The site on the HTH LytTR-type domain-containing protein from Paenibacillus posed a problem of mixed chemistry. Prolines, valines and aromatic rings formed a nonpolar surface spread over strands, loops and a helix, with acidic and basic side chains close by. An 80-residue helical minibinder had to cover that uneven surface while accommodating the charges.

Target sequence: MDIPVVDLKTGTPKVIQSKHVIFFESKEGDTIIHTRTAEYRPAYALRDFAPILLPEGFETLEKSNLTNMTEVMDYDSSSKKAFFDKSRKGKHVNVSRRNKEKLEGI

Starting binder sequence: QLSERYPKFSEEDLKVIAPLLKLAEGNPELLQQIRAKIGFDKSDAEFEEFVADVRKNPGEPKHSPRIKMEFLASFMRSLQ

This is the structural model for those sequences.
């Protein structure tokens, strides 16, 4: 789906596609949308996106994120972090104990 | 009611305008593009008051967040 946003680095308004989103986070009361290359501010809160994006393969892996499972490439069970690359040096999200089974097969 | 104070805009118009004004926080260029697109022809001072009023009282959405988001995305593309 199309998501209207503002690029946090440039202030540029644009429309992004949910298939390119790797995760959402809630940080200091603000919702931040991540792609592999950028960060964006949406018009709506994380709780508004969850019921829309769960059918598109998004999951809540901990309390304050919404993660695109089709974009997860690696899971480190020691650190309990899911990564969107195989290097384990890029962007990541935390995975709570109750959600670790969602990472099986990765 | 904001629609009584600003009769040019229906309650439904204001529900689309409110999230646009949120996106435009700290972005005066986007704010002026929104002003032009919605046709707010009154003074700069009257527009600033309108923005402040809408931000205080954004109202409750009548439509699901998905429908509102699709309308908002269409509006953003029209600003190109």
């Amino acid at each position: 789906m199309d998501i209207p946003v503002v690029d946090l680095k440039t202030g540029t308004p644009k429309v992004i596609q949910s298939k390119h989103v790797i995760f959402f986070e809630s940080k200091e009361g603000d919702t931040i949308i991540h792609t592999r290359t950028a960060e964006y501010r949406p018009a709506y809160a994380l709780r508004d996106f969850a019921p829309i994006l769960l059918p598109e393969g998004f999951e809540t892996l901990e309390k304050s994120n919404l993660t695109n499972m089709t974009e997860v490439m690696d899971y480190d069970s020691s650190s309990k972090k899911a990564f969107f690359d195989k290097s384990r040096k890029g962007k990541h999200v935390n995975v709570s104990r109750r959600n670790k089974e969602k990472l099986e097969g990765i | 009611q904001l629609s009584e104070r600003y009769p040019k805009f229906s309650e439904e118009d204001l529900k689309v305008i409110a999230p646009l004004l949120k996106l435009a926080e700290g972005n005066p260029e986007l704010l002026q593009q929104i002003r032009a697109k919605i046709g707010f022809d009154k003074s700069d001072a009257e527009f600033e008051e309108f923005v402040a009023d809408v931000r205080k009282n954004p109202g409750e959405p009548k439509h699901s967040p998905r429908i509102k988001m699709e309308f908002l995305a269409s509006f953003m593309r029209s600003l190109q």

All structures were modeled, and every statement about binding is a prediction drawn from those models rather than a measurement. Each candidate was built by changing the best binder so far, called the reference, and was compared with it.

The first candidate, Leu23Ile, ranked worse than the starting design. In helix 1, Leu23 had nestled among target Pro4, Val5, Val6, Pro42 and Ala43, with a backbone hydrogen bond to Arg41. The isoleucine variant could not be placed reliably, so its contacts were unknown. Branching next to the backbone may have fitted this hollow poorly.

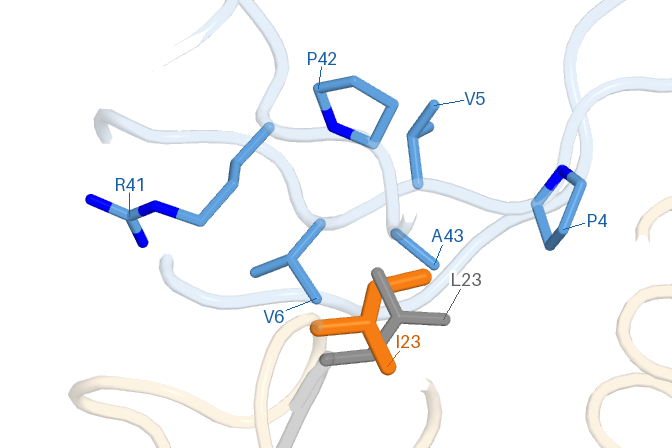
Leu23Ile is shown with the old side chain in gray, the new one in orange, and target residues including Pro4, Val6 and Ala43 in blue. Here and below, any dashes link polar atoms that lie close in one sampled model; some don't hold up in repeat predictions, and the text doesn't count them.

Leu30Phe, in helix 2, was predicted to bind better and became the reference. Both side chains rested against target Pro13, and binder Met76 now also reached target Lys14. A flat aromatic face probably covered the proline ring more effectively than leucine had.

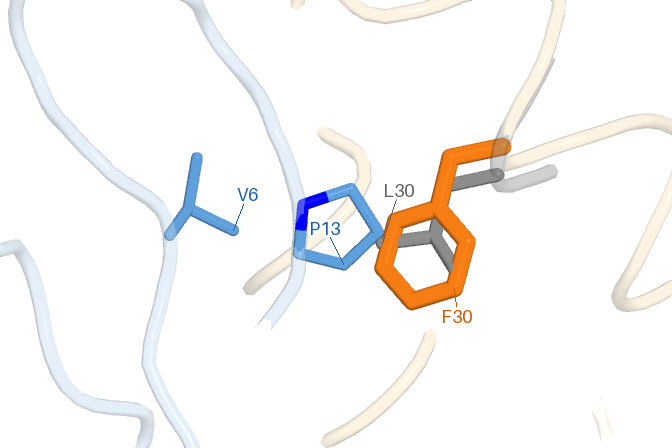
Leu30Phe is shown beside target Val6 and Pro13.

Predicted binding was weaker for Glu25Ala/Phe30Leu. Binder loop position 25 kept its hydrogen bond to target Arg41, which needed only the backbone. Leu30 still met target Pro13, but binder Met76 lost target Lys14, and binder Pro65 lost target Asp48. Removing the aromatic ring could have accounted for the decline, although the alanine's effect was not isolated.

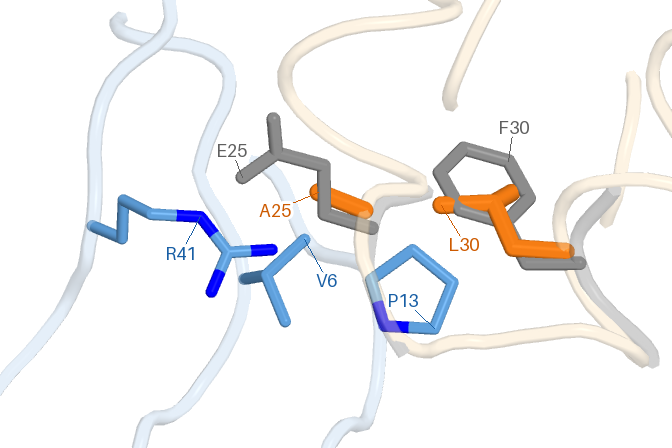
Glu25Ala/Phe30Leu is shown with target Val6, Pro13 and Arg41.

Lys68Phe, in helix 4, ranked better and was carried forward. Lysine and phenylalanine alike only grazed target Tyr44, and binder Pro65 lost its contact with target Asp48. The contacts did not explain the gain.

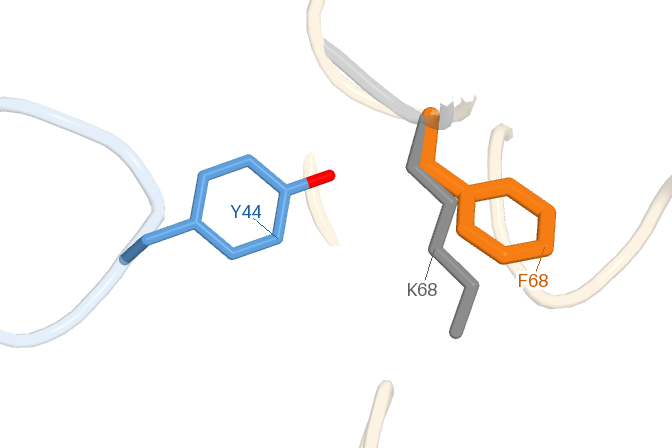
Lys68Phe is shown next to target Tyr44.

Arg66Ala/Met69Arg was computed to be highly unfavorable. In helix 4 of the reference, Arg66 had lain against target Met1 and Ile52 and formed a salt bridge with Glu56, while binder Met69 sat among target Met1, Tyr44, Phe49 and Ile52. No dependable arrangement of the complex emerged for the variant. Forcing a charge into that nonpolar cluster was a plausible cause, but the loss of Arg66 may also have contributed.

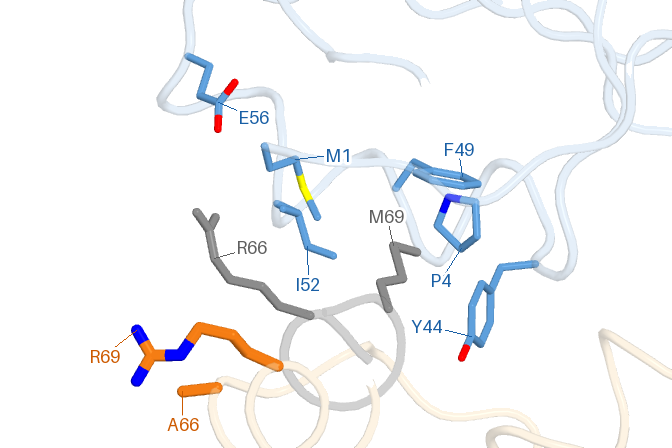
Arg66Ala/Met69Arg is laid onto the reference pose near target Met1, Tyr44, Phe49, Ile52 and Glu56.

The candidate Phe30Leu/Met76Arg ranked far worse. Phe30 had covered target Pro13, and binder Met76, in helix 4, had touched target Pro4, Pro13 and Lys14. The variant's position on the target was uncertain. Because leucine at binder position 30 had previously allowed a defined complex, suspicion fell mainly on placing a charged arginine between the prolines.

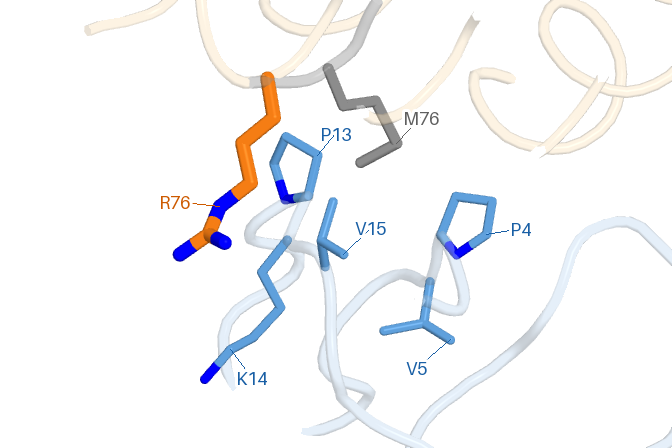
Met76Arg is overlaid on the reference pose with target Pro4, Pro13 and Lys14.

Leu23Met/Glu48Asp was predicted to bind worse. Met23 kept most of leucine's neighbors but lost target Pro42, and binder Lys22 lost both its contact with target Ala43 and its backbone hydrogen bond to Arg41. Binder position 48, in helix 3, made no lasting contact with the target in either form. The methionine therefore seemed the likelier cause, perhaps because an unbranched chain filled the hollow less snugly.

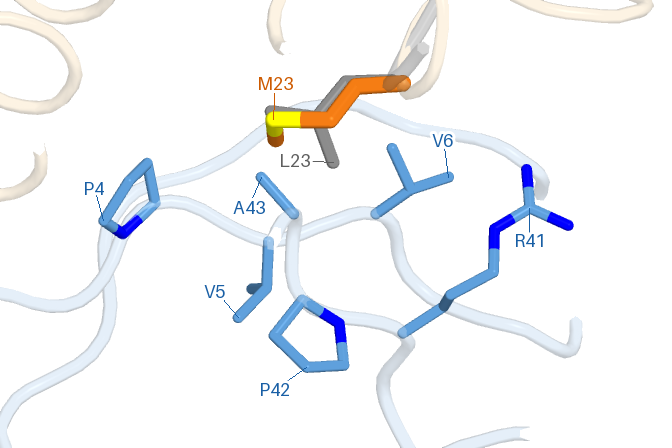
Leu23Met is shown among target Pro4, Val6, Arg41, Pro42 and Ala43.

With Pro65Ile, in helix 4, predicted binding was much weaker. Proline had only brushed target Ile52, whereas isoleucine leaned on target Leu46. Binder Phe68, Met69 and Ala73 gained contacts with target Tyr44, Pro4 and Asp2, respectively. In helix 1, however, binder Lys22 lost target Arg41 and Ala43, and binder Leu23 lost target Pro4. The pattern suggested that the binder had tilted toward helix 4 at the expense of helix 1.

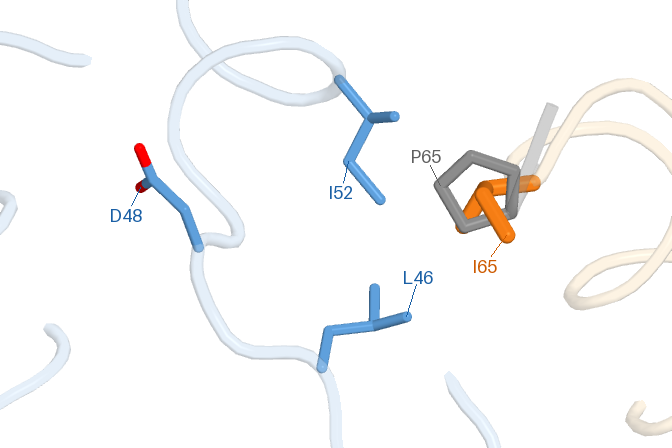
Pro65Ile is shown with target Leu46, Asp48 and Ile52.

Met76Ser ranked far worse. Methionine had spanned target Pro4, Pro13 and Lys14, and with serine the model gave no trustworthy placement. A short polar side chain presumably left this nonpolar stretch of the strands uncovered.

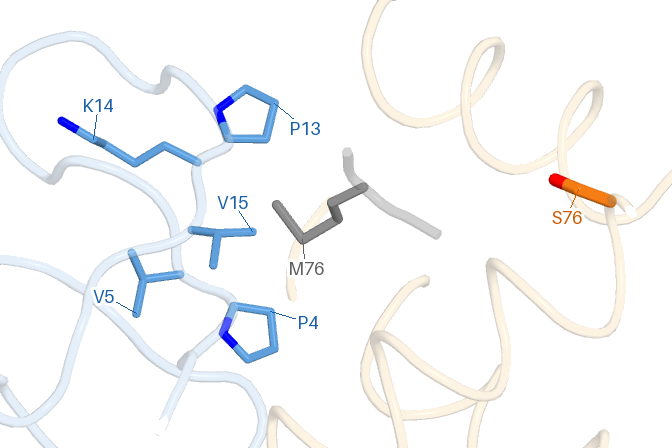
Met76Ser is superimposed on the reference pose beside target Pro4, Pro13 and Lys14.

Glu60Lys left predicted binding essentially unchanged and was not kept. Neither residue at this binder loop position engaged the target consistently, which probably explained why reversing the charge mattered so little.

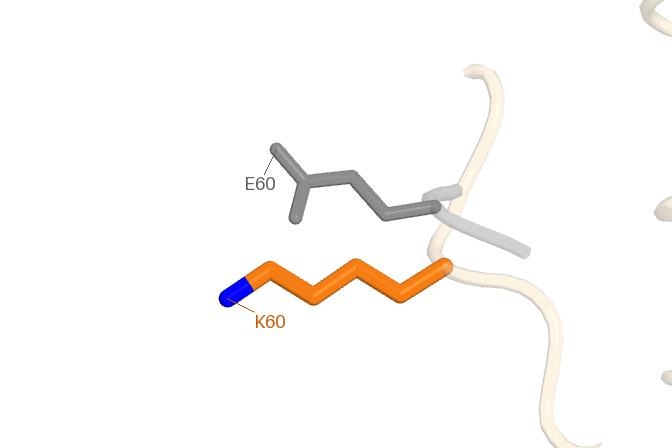
Glu60Lys is shown with no target residue near enough to be drawn.

Met76Tyr was predicted to bind far worse. Tyrosine retained target Pro4, Pro13 and Lys14, added Val15, and hydrogen-bonded to the backbone of Val5 and Lys14. Elsewhere, hydrogen bonds to target Arg41 and Ala43 were rearranged, binder Met69 lost target Ile52, and binder Ala73 lost target Val15. The rigid ring may have made its extra contacts by displacing its neighbors, a reminder that more contacts need not mean a better fit.

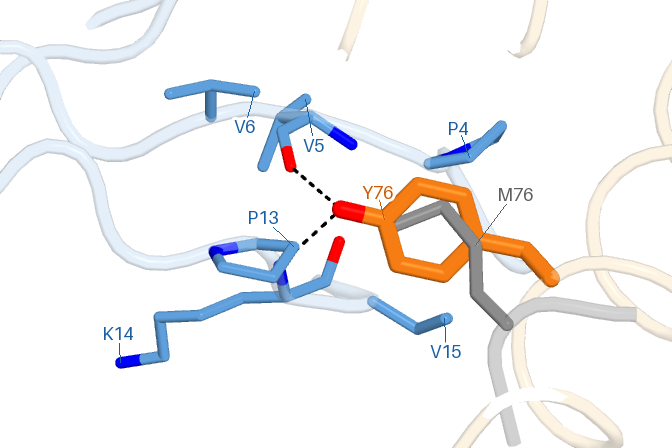
Met76Tyr is shown among target Pro4, Val5, Pro13, Lys14 and Val15.

Leu72Ile, in helix 4, was computed to be favorable and entered the reference. Leucine had touched target Pro4, while isoleucine reached both Pro4 and Tyr44. Binder Pro65 also gained target Tyr44, although binder Arg66 lost target Met1 and its salt bridge with Glu56. Better coverage of the tyrosine ring apparently outweighed those losses.

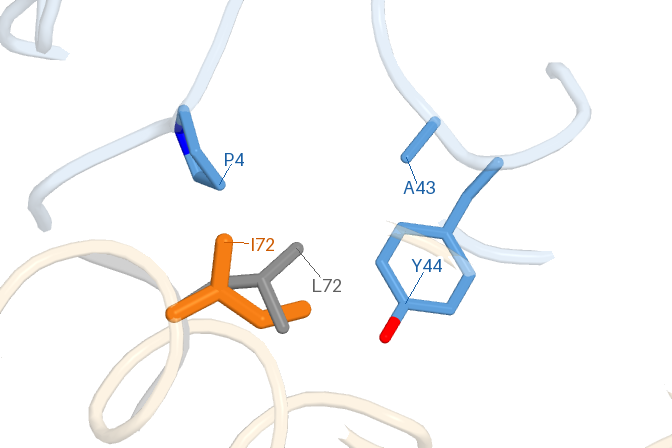
Leu72Ile is shown with target Pro4, Ala43 and Tyr44.

Arg66Lys ranked about the same, so arginine stayed. Both side chains lay along target Ile52, suggesting that the hydrocarbon stem of either could serve there. Binder Arg77 lost its contact with target Val15 at no evident cost.

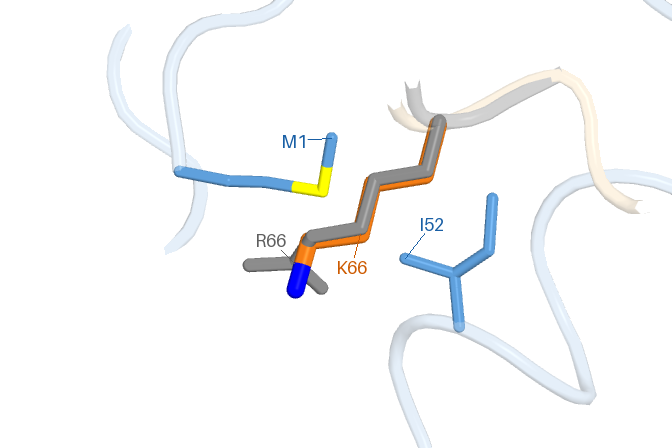
Arg66Lys is shown near target Met1 and Ile52.

For Met69Tyr, predicted binding was far weaker. Methionine had fitted among target Met1, Pro4, Tyr44 and Phe49, and tyrosine exchanged Pro4 for Ile52. Binder Pro65 lost target Tyr44, while binder Arg66 regained its salt bridge with target Glu56 and binder Ala73 reached target Asp2. The cluster probably suited a flexible nonpolar chain better than a bulky ring bearing a hydroxyl.

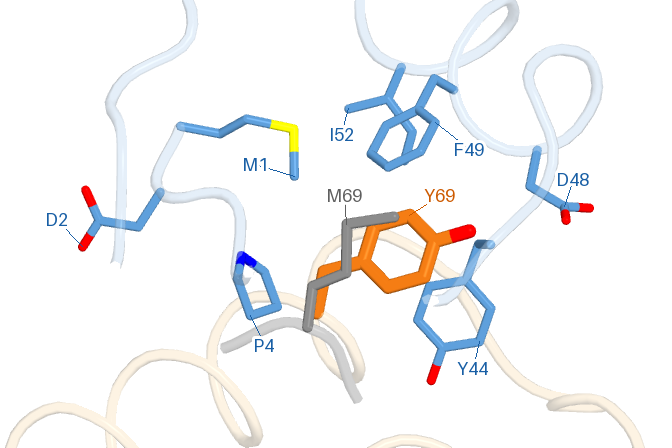
Met69Tyr is shown among target Met1, Pro4, Tyr44, Phe49 and Ile52.

Glu60Lys/Pro65Ile ranked better and became the reference. By this stage, binder Glu60 had formed a salt bridge with target Arg47. Lysine paired with target Asp48 instead, despite lying near the positive charge of Arg47. Binder Ile65 kept proline's contacts with target Tyr44, Asp48 and Ile52, and binder Arg66 recovered target Met1. Separately, Glu60Lys had been neutral and Pro65Ile had ranked far worse, but both of those candidates still carried Leu72. Ile72 may have seated the helix so that Ile65 could fit, or the two changes may have helped each other. Neither could be credited alone.

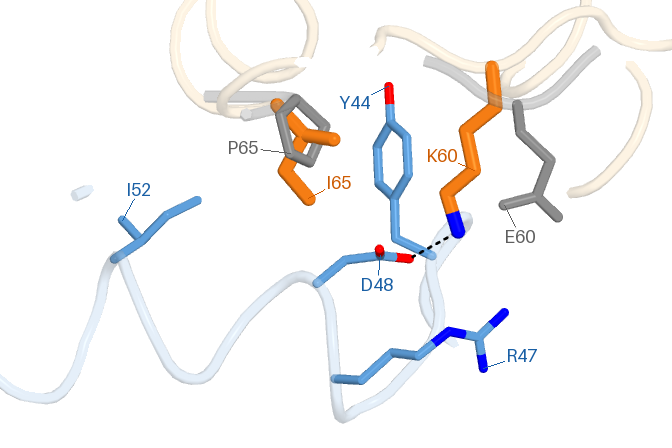
Glu60Lys/Pro65Ile is shown with target Tyr44, Arg47, Asp48 and Ile52.

Phe30Arg was computed to be strongly unfavorable. Arginine still touched target Pro13, so the contact partner alone did not explain the drop. A flexible, charged chain was probably a poor substitute for an aromatic face against proline.

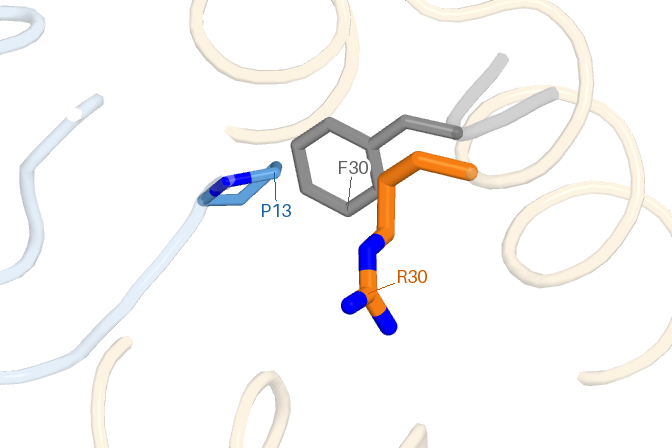
Phe30Arg is shown beside target Pro13.

The best design overall carried Leu30Phe/Glu60Lys/Pro65Ile/Lys68Phe/Leu72Ile. It ranked far better than the start, and its interface was modeled with confidence.

Final binder sequence: QLSERYPKFSEEDLKVIAPLLKLAEGNPEFLQQIRAKIGFDKSDAEFEEFVADVRKNPGKPKHSIRIFMEFIASFMRSLQ

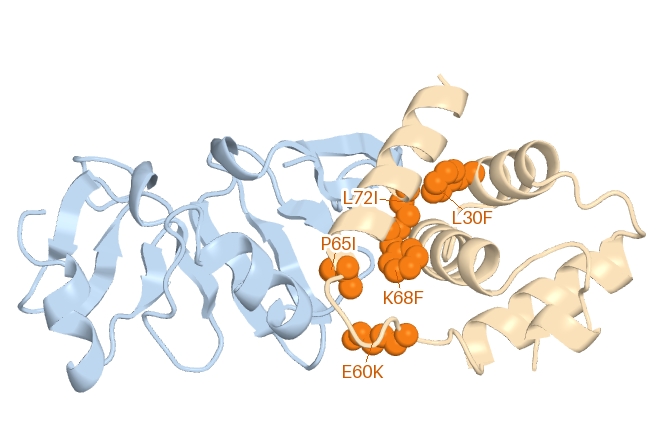
The whole final complex is shown with the target in pale blue, the binder in pale orange, and side chains that differ from the start as orange spheres.

The predictions favored a binder that covered this target with nonpolar side chains of closely matched shape. Binder position 23 preferred leucine in the hollow around target Pro4, Val6 and Pro42, and position 30 preferred phenylalanine over target Pro13. Helix 4 carried much of the remaining interface, with flexible methionines at 69 and 76 and an isoleucine at 72 spanning target Pro4 and Tyr44. Phenylalanine was favored at binder position 68 for no clear structural reason, and either arginine or lysine served at 66. Binder Lys60 and Ile65, both near target Asp48, were favored as a pair in the presence of Ile72.

The predictions argued against isoleucine, and probably methionine, at binder position 23, against tyrosine at 69 or 76, and against shrinking 76 to serine. Ile65 fared badly without Lys60 and Ile72. Arginine was disfavored at 30, and probably also at 69 and 76, where it appeared only alongside other changes. In these models, charge was best kept at the rim of the site, where it could meet an opposite charge on the target.